Biochemist: A loop tryptophan stands out at this site on the target, a DUF4304 domain-containing protein from Oscillospiraceae.

The target sequence is: MEKSIEEVVGELLHGDIQQIAKELVAYLRTNGMDFEPGKGYWEDQLYWMVKYQGEYICYILVNGTGDEEKFAPFTVWSDDSNSAWYKDFPLDEAMKELAWKHVDFCENCGGSCSPGKSKIIFGREFHRVCRTTMRFINPDLMELACIKKMVEIRKKDVLKGFSKIYTG

The starting design, an 82-residue minibinder, is: GVRELEAEKARLERRYAELERELERLRAAREAAGGRNYPVLNEAIRDTEYRMIRVEPHILSAERDIRIGLYQNALANEQRNQ

Computed backbone of the complex, before any changes:
């Protein structure tokens, strides 16, 4: 039997990070997202691909290893399918600065896309950016707000991309 | 172009398969060790699992980009034929 992300968050996370994860998961459910477990069975690392209308929005890892120095309990990555939309989305300066601090740079994780790509993110150019444009490790409440904005942008990308594909 | 994206997806899939084989070897080694070196072997297993988790979104992104590229090529061909 596969455990839901809600069950895993409740069982494996604790304290402030558990509450942040619960809030993010509830937000995603309310916004019409589905959670697809990763293809492999991972012993202590439980992974979900978050989808909206069949398109990937972000990726969530919950880590129950207990070795928090090496494996963060909760990590969220954005999906890079429509990174061009980051260029023009209106965002206040504080949120832009927070997002810029979470740009996910290439770590040579095994993909052949090394050393990453140059991207313009909310008006600023970054080099060596991973396909999962942003990464949030053990997010706090302000970072949670940033994740929600990222999800909003991706949701709008999916809706606009659907329209463009079918009306073209 | 789409051919380049298909080659990228294939490279990522080969990398994922390599990691799967490595994970299988590490798990077999842990089973054979009977408790010896469990912290070292567990760390290697977790690192390998993490690497597989990190590769998967790249495969999905390549699949999406191929779909978009095929659509854009079809649109461009239609415009030229009009």
């Amino acid at each position: 039997m596969e455990k839901s992300i809600e069950e895993v968050v409740g069982e494996l996370l604790h304290g402030d990070i558990q509450q942040i994860a619960k809030e993010l998961v509830a937000y995603l459910r309310t916004n019409g997202m589905d959670f697809e477990p990763g293809k492999g069975y991972w012993e202590d690392q439980l992974y979900w691909m978050v989808k909206y209308q069949g398109e990937y929005i972000c990726y969530i890892l919950v880590n129950g290893t207990g070795d928090e120095e090496k494996f963060a309990p909760f990590t969220v990555w954005s999906d890079d399918s429509n990174s061009a939309w980051y260029k023009d989305f209106p965002l206040d300066e504080a949120m832009k600065e927070l997002a810029w601090k979470h740009v996910d740079f290439c770590e040579n994780c095994g993909g052949s896309c090394s050393p990453g790509k140059s991207k313009i993110i909310f008006g600023r150019e970054f080099h060596r950016v991973c396909r999962t444009t942003m990464r949030f490790i053990n997010p706090d409440l302000m970072e949670l707000a940033c994740i929600k904005k990222m999800v909003e942008i991706r949701k709008k990308d999916v809706l606009k991309g659907f329209s463009k594909i079918y009306t073209g | 172009g789409v051919r380049e994206l298909e080659a990228e997806k294939a490279r990522l899939e080969r990398r994922y398969a390599e990691l799967e084989r490595e994970l299988e070897r590490l798990r077999a080694a842990r089973e054979a060790a009977g408790g010896r070196n469990y912290p070292v072997l567990n760390e290697a297993i977790r690192d390998t699992e993490y690497r597989m988790i990190r590769v998967e979104p790249h495969i999905l992104s390549a699949e999406r980009d191929i779909r978009i590229g095929l659509y854009q090529n079809a649109l461009a061909n239609e415009q030229r034929n009009q």

How do they meet?

Structural biologist: Mainly through the binder's second helix, which lies across that tryptophan, W42, and the target's strand residues Y47, Y59 and W77. Nothing here is measured: structures and outcomes alike come from computational prediction.

Biochemist: Were the binder to carry E56→H, how would it fare against the starting design?

Structural biologist: It is predicted to fare better, and becomes the best design so far. The glutamate, in the second helix, touches target K39 and M49 and hydrogen bonds to the K39 backbone. Histidine keeps M49 and both packs against and hydrogen bonds to target Y47. A ring probably suits this aromatic surface better than a carboxylate.

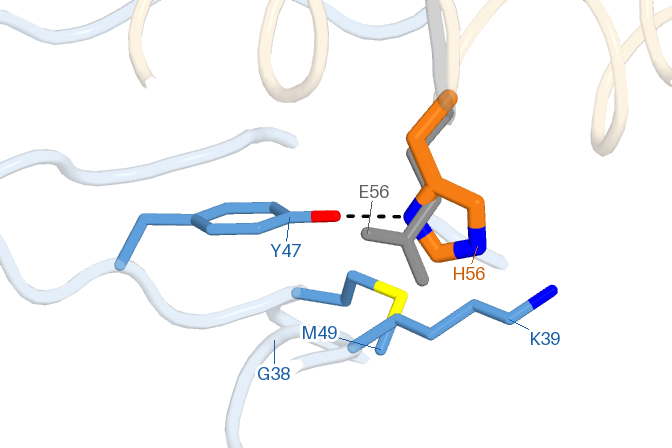
E56→H beside target K39, Y47 and M49, with the old side chain gray, the new one orange and target residues blue. Only one of the repeated predictions is pictured each time, with dashes for its possible hydrogen bonds; the description keeps to bonds found in a majority of the models.

Biochemist: In which direction does S61→Q, further along that helix, push binding?

Structural biologist: Predicted binding stays put, so serine remains. It only grazes target D80 and R131, whereas glutamine rests on R131 and hydrogen bonds to D79. Binder R54 and P57 lose contact with target T132, perhaps cancelling the benefit.

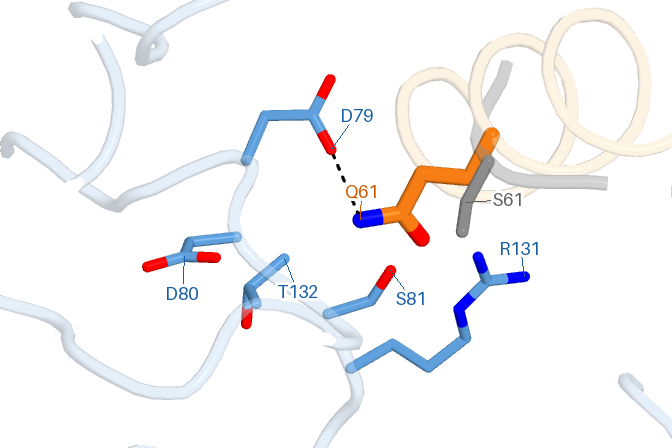
S61→Q near target D79, D80 and R131.

Biochemist: Should L12→S together with S61→E be avoided?

Structural biologist: Not necessarily; the pair is predicted to be neutral, and is not kept. In the first helix, position 12 trades packing on target G111 for hydrogen bonds to S112. Glutamate at 61 forms a salt bridge with target R131 but also sits near D79, so attraction and repulsion may balance.

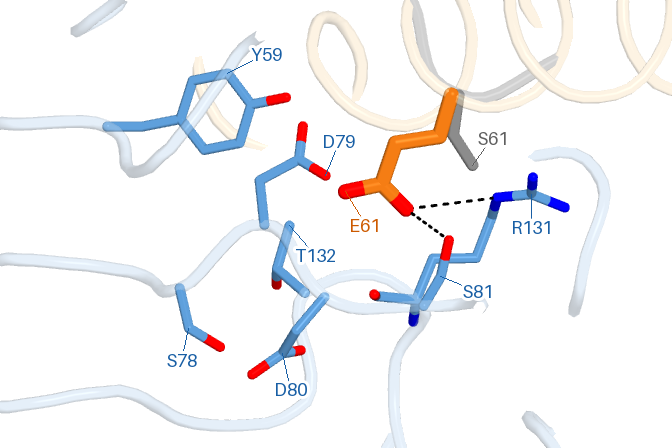
S61→E near target D79 and R131.

Biochemist: Is M52→F a gain or a loss?

Structural biologist: A loss, by the prediction. Both side chains lie against target W42 from the second helix, but binder R54 loses a salt bridge with target E107. Flexible methionine may fit the tryptophan better than a rigid ring, though the contacts leave the cause unclear.

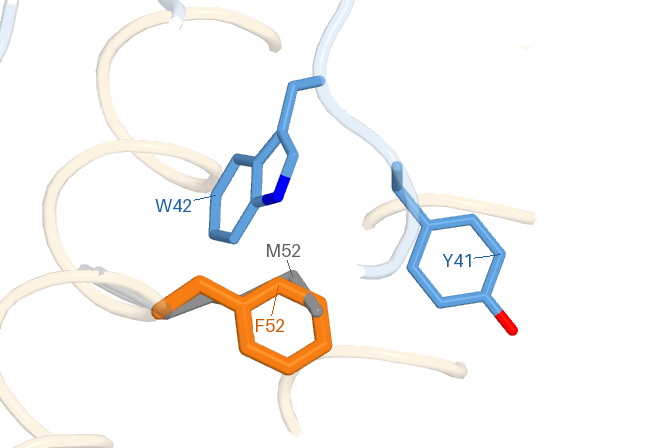
M52→F beside target Y41 and W42.

Biochemist: Quick check on N37→G with A62→V: gain, loss or wash?

Structural biologist: A predicted gain, and both replacements carry forward. Binder loop position 37 has no lasting target contact either way. In the second helix, valine packs against target R131, which alanine hardly reaches, and binder E8 swaps a hydrogen bond with target S112 for a salt bridge with R131. Valine may support the arginine's nonpolar stem and glycine may ease the turn, but their effects cannot be separated.

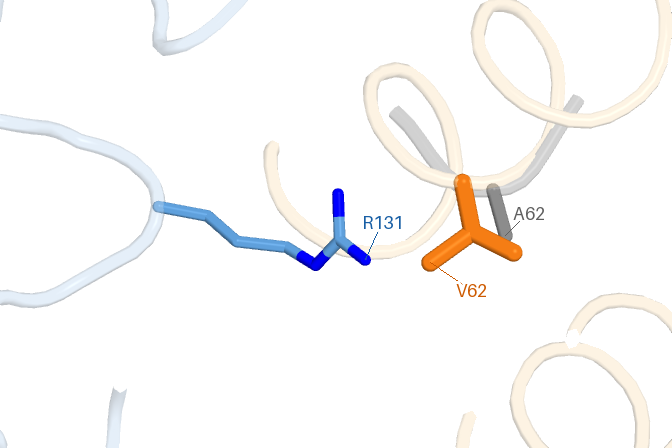
A62→V beside target R131.

Biochemist: Predict the effect of I53→E with S61→E on complex formation.

Structural biologist: It is predicted to be strongly disfavoured, and the binder sits differently. Isoleucine 53, midway along the second helix, packs on target W42 and Y47; glutamate holds no stable contact. Position 61 moves from target R131 to hydrogen bond with target Y56. I suspect the charge at 53, since S61→E was tolerated earlier, although in a different combination.

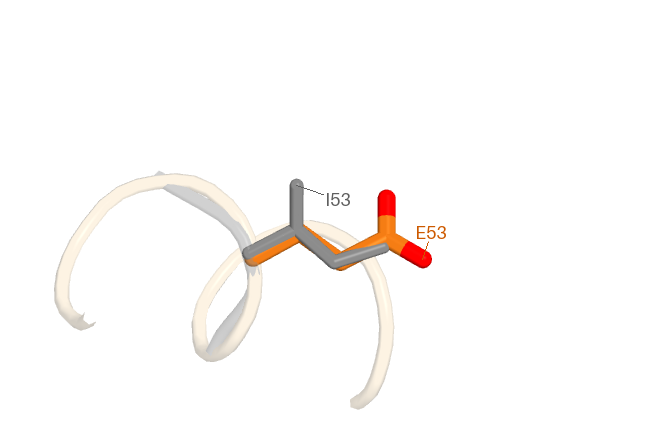
I53→E, with the earlier binder superimposed on this trial's pose and no target residue close enough to draw.

Biochemist: How would M52→I with I53→K fare against the best design so far?

Structural biologist: Likely far worse. Both original residues pack on target W42, and I53 also on Y47, but the variant has no reliable pose from which to read new contacts. Both trials that put a charge at 53 go badly, suggesting that this aromatic patch needs a nonpolar partner, though neither isolates that replacement.

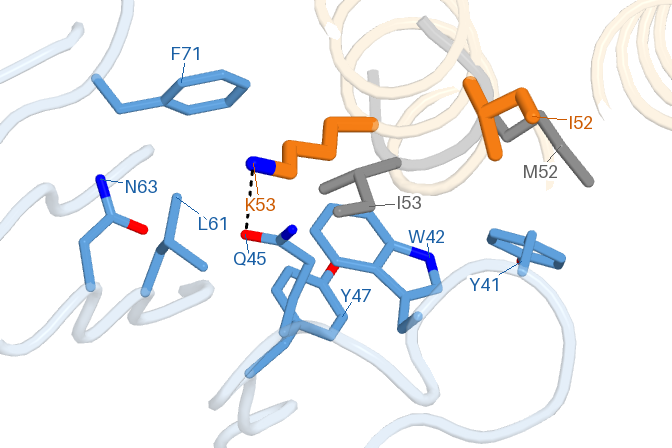
M52→I and I53→K near target W42, Q45 and Y47.

Biochemist: Which way does P57→M move binding?

Structural biologist: Upward in the prediction, making this the best design so far. Proline touches target Y47, Y59 and T132. Methionine gives up Y47, keeps the other two and reaches W77. Its long nonpolar chain plausibly fills the space between the rings, and it restores a backbone NH within the second helix.

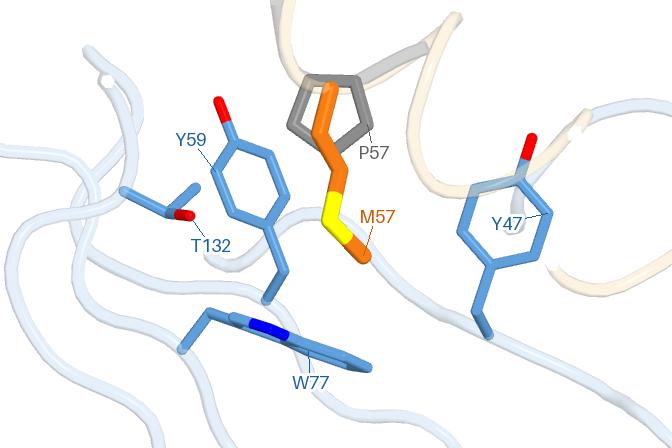
P57→M among target Y47, Y59, W77 and T132.

Biochemist: Is R46→H something to avoid?

Structural biologist: Not necessarily; it is modelled as neutral, and arginine stays. Early in the second helix, arginine hydrogen bonds to target N63 and the D44 backbone. Histidine loses those bonds but preserves the packing on target T65 and F71 and the backbone bond to Q45, which may matter more.

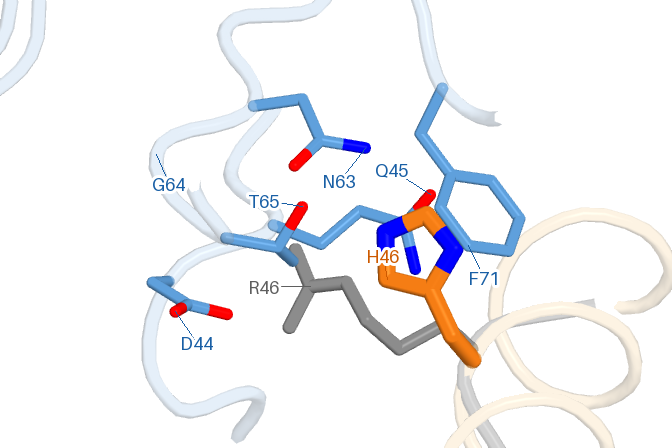
R46→H near target D44, Q45, N63, T65 and F71.

Biochemist: One turn along, would you call E49→D a gain or a loss?

Structural biologist: Seemingly neither; the prediction is a wash, so glutamate remains. Both acids touch target W42 and hydrogen bond to Q45. The shorter aspartate adds bonds to the backbone of target Y41 and W42, while binder H56 loses target K39. The extra bonds may merely replace bonds to water.

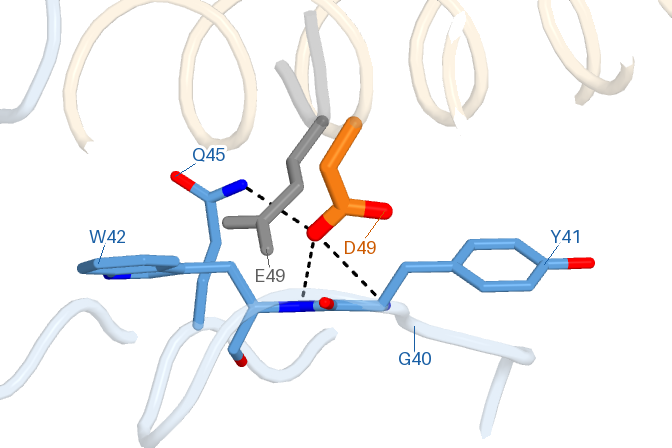
E49→D beside target G40, Y41, W42 and Q45.

Biochemist: And S61→P: gain, loss or wash?

Structural biologist: A predicted loss. In the best design so far, serine hydrogen bonds to target R131. Proline still touches the arginine but cannot make that bond, and binder H58 loses its R131 contact. Since glutamine was tolerated here earlier, proline's strain on the helix is a plausible cause.

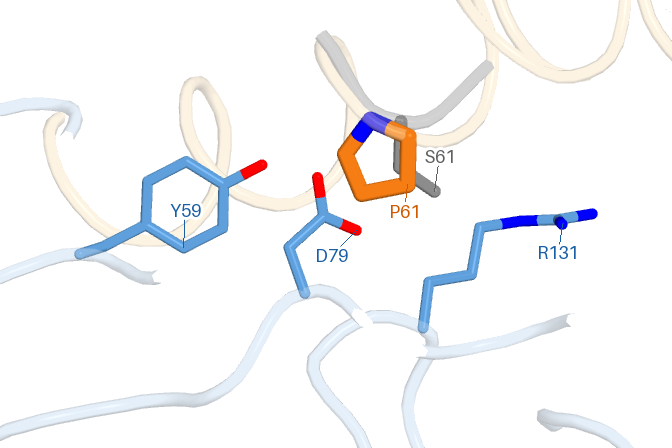
S61→P near target Y59, D79 and R131.

Biochemist: What do R27→S and R64→F together do to complex formation?

Structural biologist: They are predicted to leave it unaffected, and neither is kept. In the first helix, R27 only brushes target Y41 and W42, and serine has no lasting contact. In the second, R64 forms a salt bridge with target D79 and a hydrogen bond with S81, but lies near positive R154. Phenylalanine simply rests on S81, shedding attraction and repulsion alike.

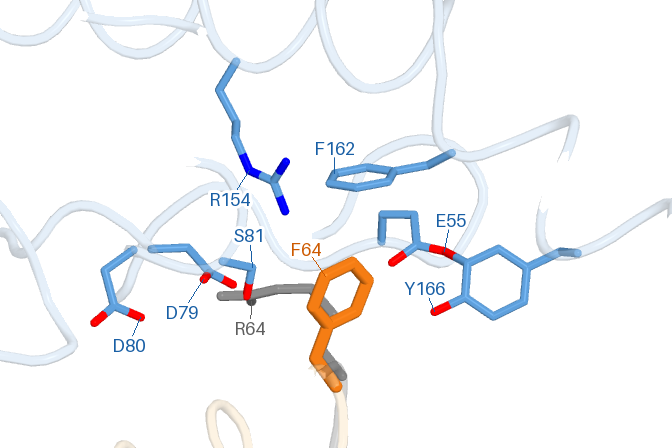
R64→F near target D79, S81 and R154.

Biochemist: Were the binder to carry L60→Q, how would it compare?

Structural biologist: Likely worse than the best design so far. From the second helix, leucine packs on target M49, Y56 and Y59. Glutamine loses Y59 and gains a hydrogen bond to target Y56. That bond probably does not repay placing a polar amide in a greasy patch.

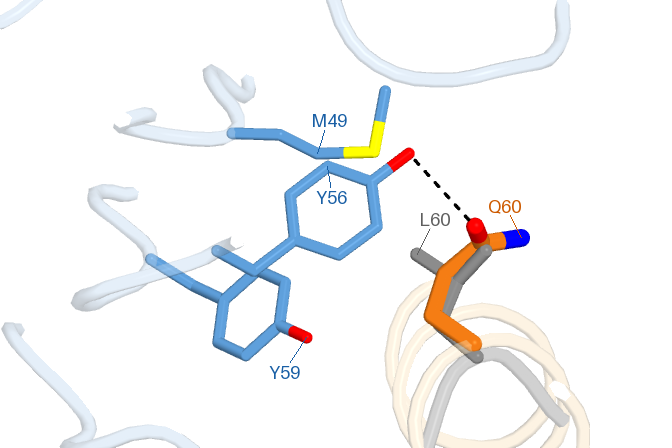
L60→Q among target M49, Y56 and Y59.

Biochemist: In which direction does binder H56→Y push binding?

Structural biologist: Nowhere, in the prediction, so histidine stays. Both rings pack on target K39, Y47 and M49, but tyrosine lacks the hydrogen bond to Y47. This suggests that histidine's advantage over glutamate comes from ring packing more than from that bond.

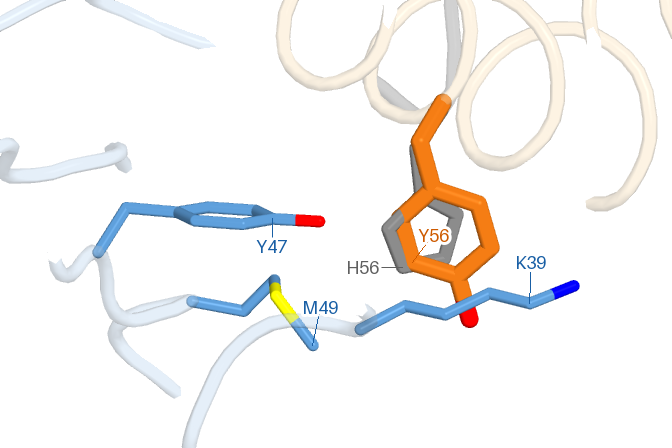
H56→Y beside target K39, Y47 and M49.

Biochemist: Should L23→Y be avoided?

Structural biologist: Not necessarily; the computed effect is neutral, and leucine remains. Either residue reaches target W42 from the first helix. Binder R27 gains a salt bridge with target E43 while binder I53 loses target Q45, and the larger ring brings no evident advantage.

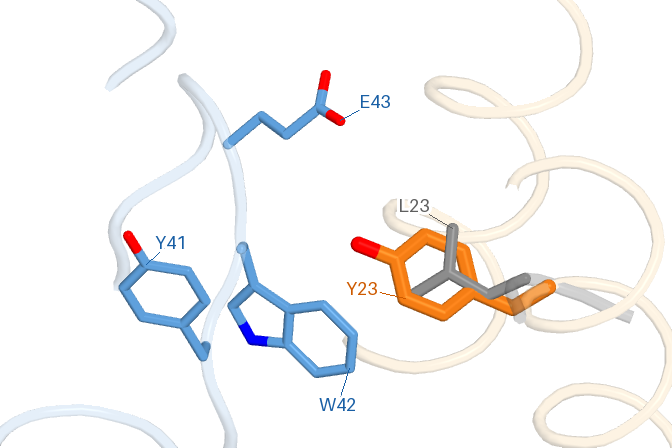
L23→Y near target Y41, W42 and E43.

Biochemist: Which design is best overall?

Structural biologist: The one carrying N37→G, E56→H, P57→M and A62→V. It is predicted to bind far better than the start, with a confidently modelled interface.

Its sequence is: GVRELEAEKARLERRYAELERELERLRAAREAAGGRGYPVLNEAIRDTEYRMIRVHMHILSVERDIRIGLYQNALANEQRNQ

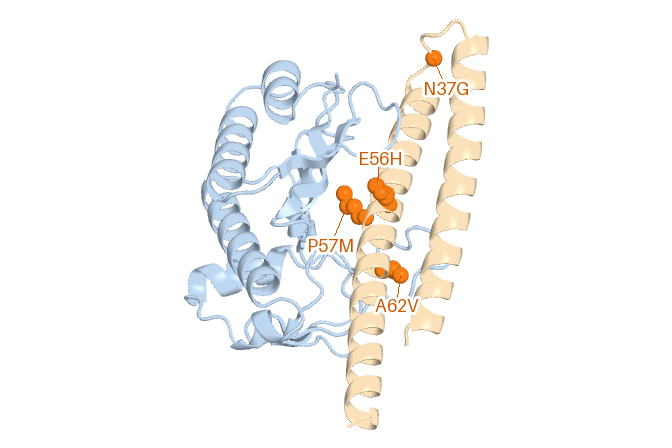
The final complex, with the target pale blue, the binder pale orange and side chains that differ from the start as orange spheres.

Biochemist: So what does this target want from a binder?

Structural biologist: The predictions favour an unbroken helix with a nonpolar face: methionine at 52 on target W42, isoleucine at 53 on W42 and Y47, methionine at 57 on Y59 and W77, and leucine at 60 on M49, Y56 and Y59. At binder position 56, they favour a ring against target Y47. Valine at 62 beside target R131 is favoured in combination with glycine at 37.

Binder Y50 and R54 also pack on target W77, and binder R54, D65 and R67 pair with target D104, R131 and E55, though these positions go untested. The polar positions 46, 49 and 64 tolerate the alternatives tried, and extra hydrogen bonds alone promise little. The predictions argue against phenylalanine at 52, glutamine at 60, proline at 57 or 61 and, probably most of all, a charge at 53.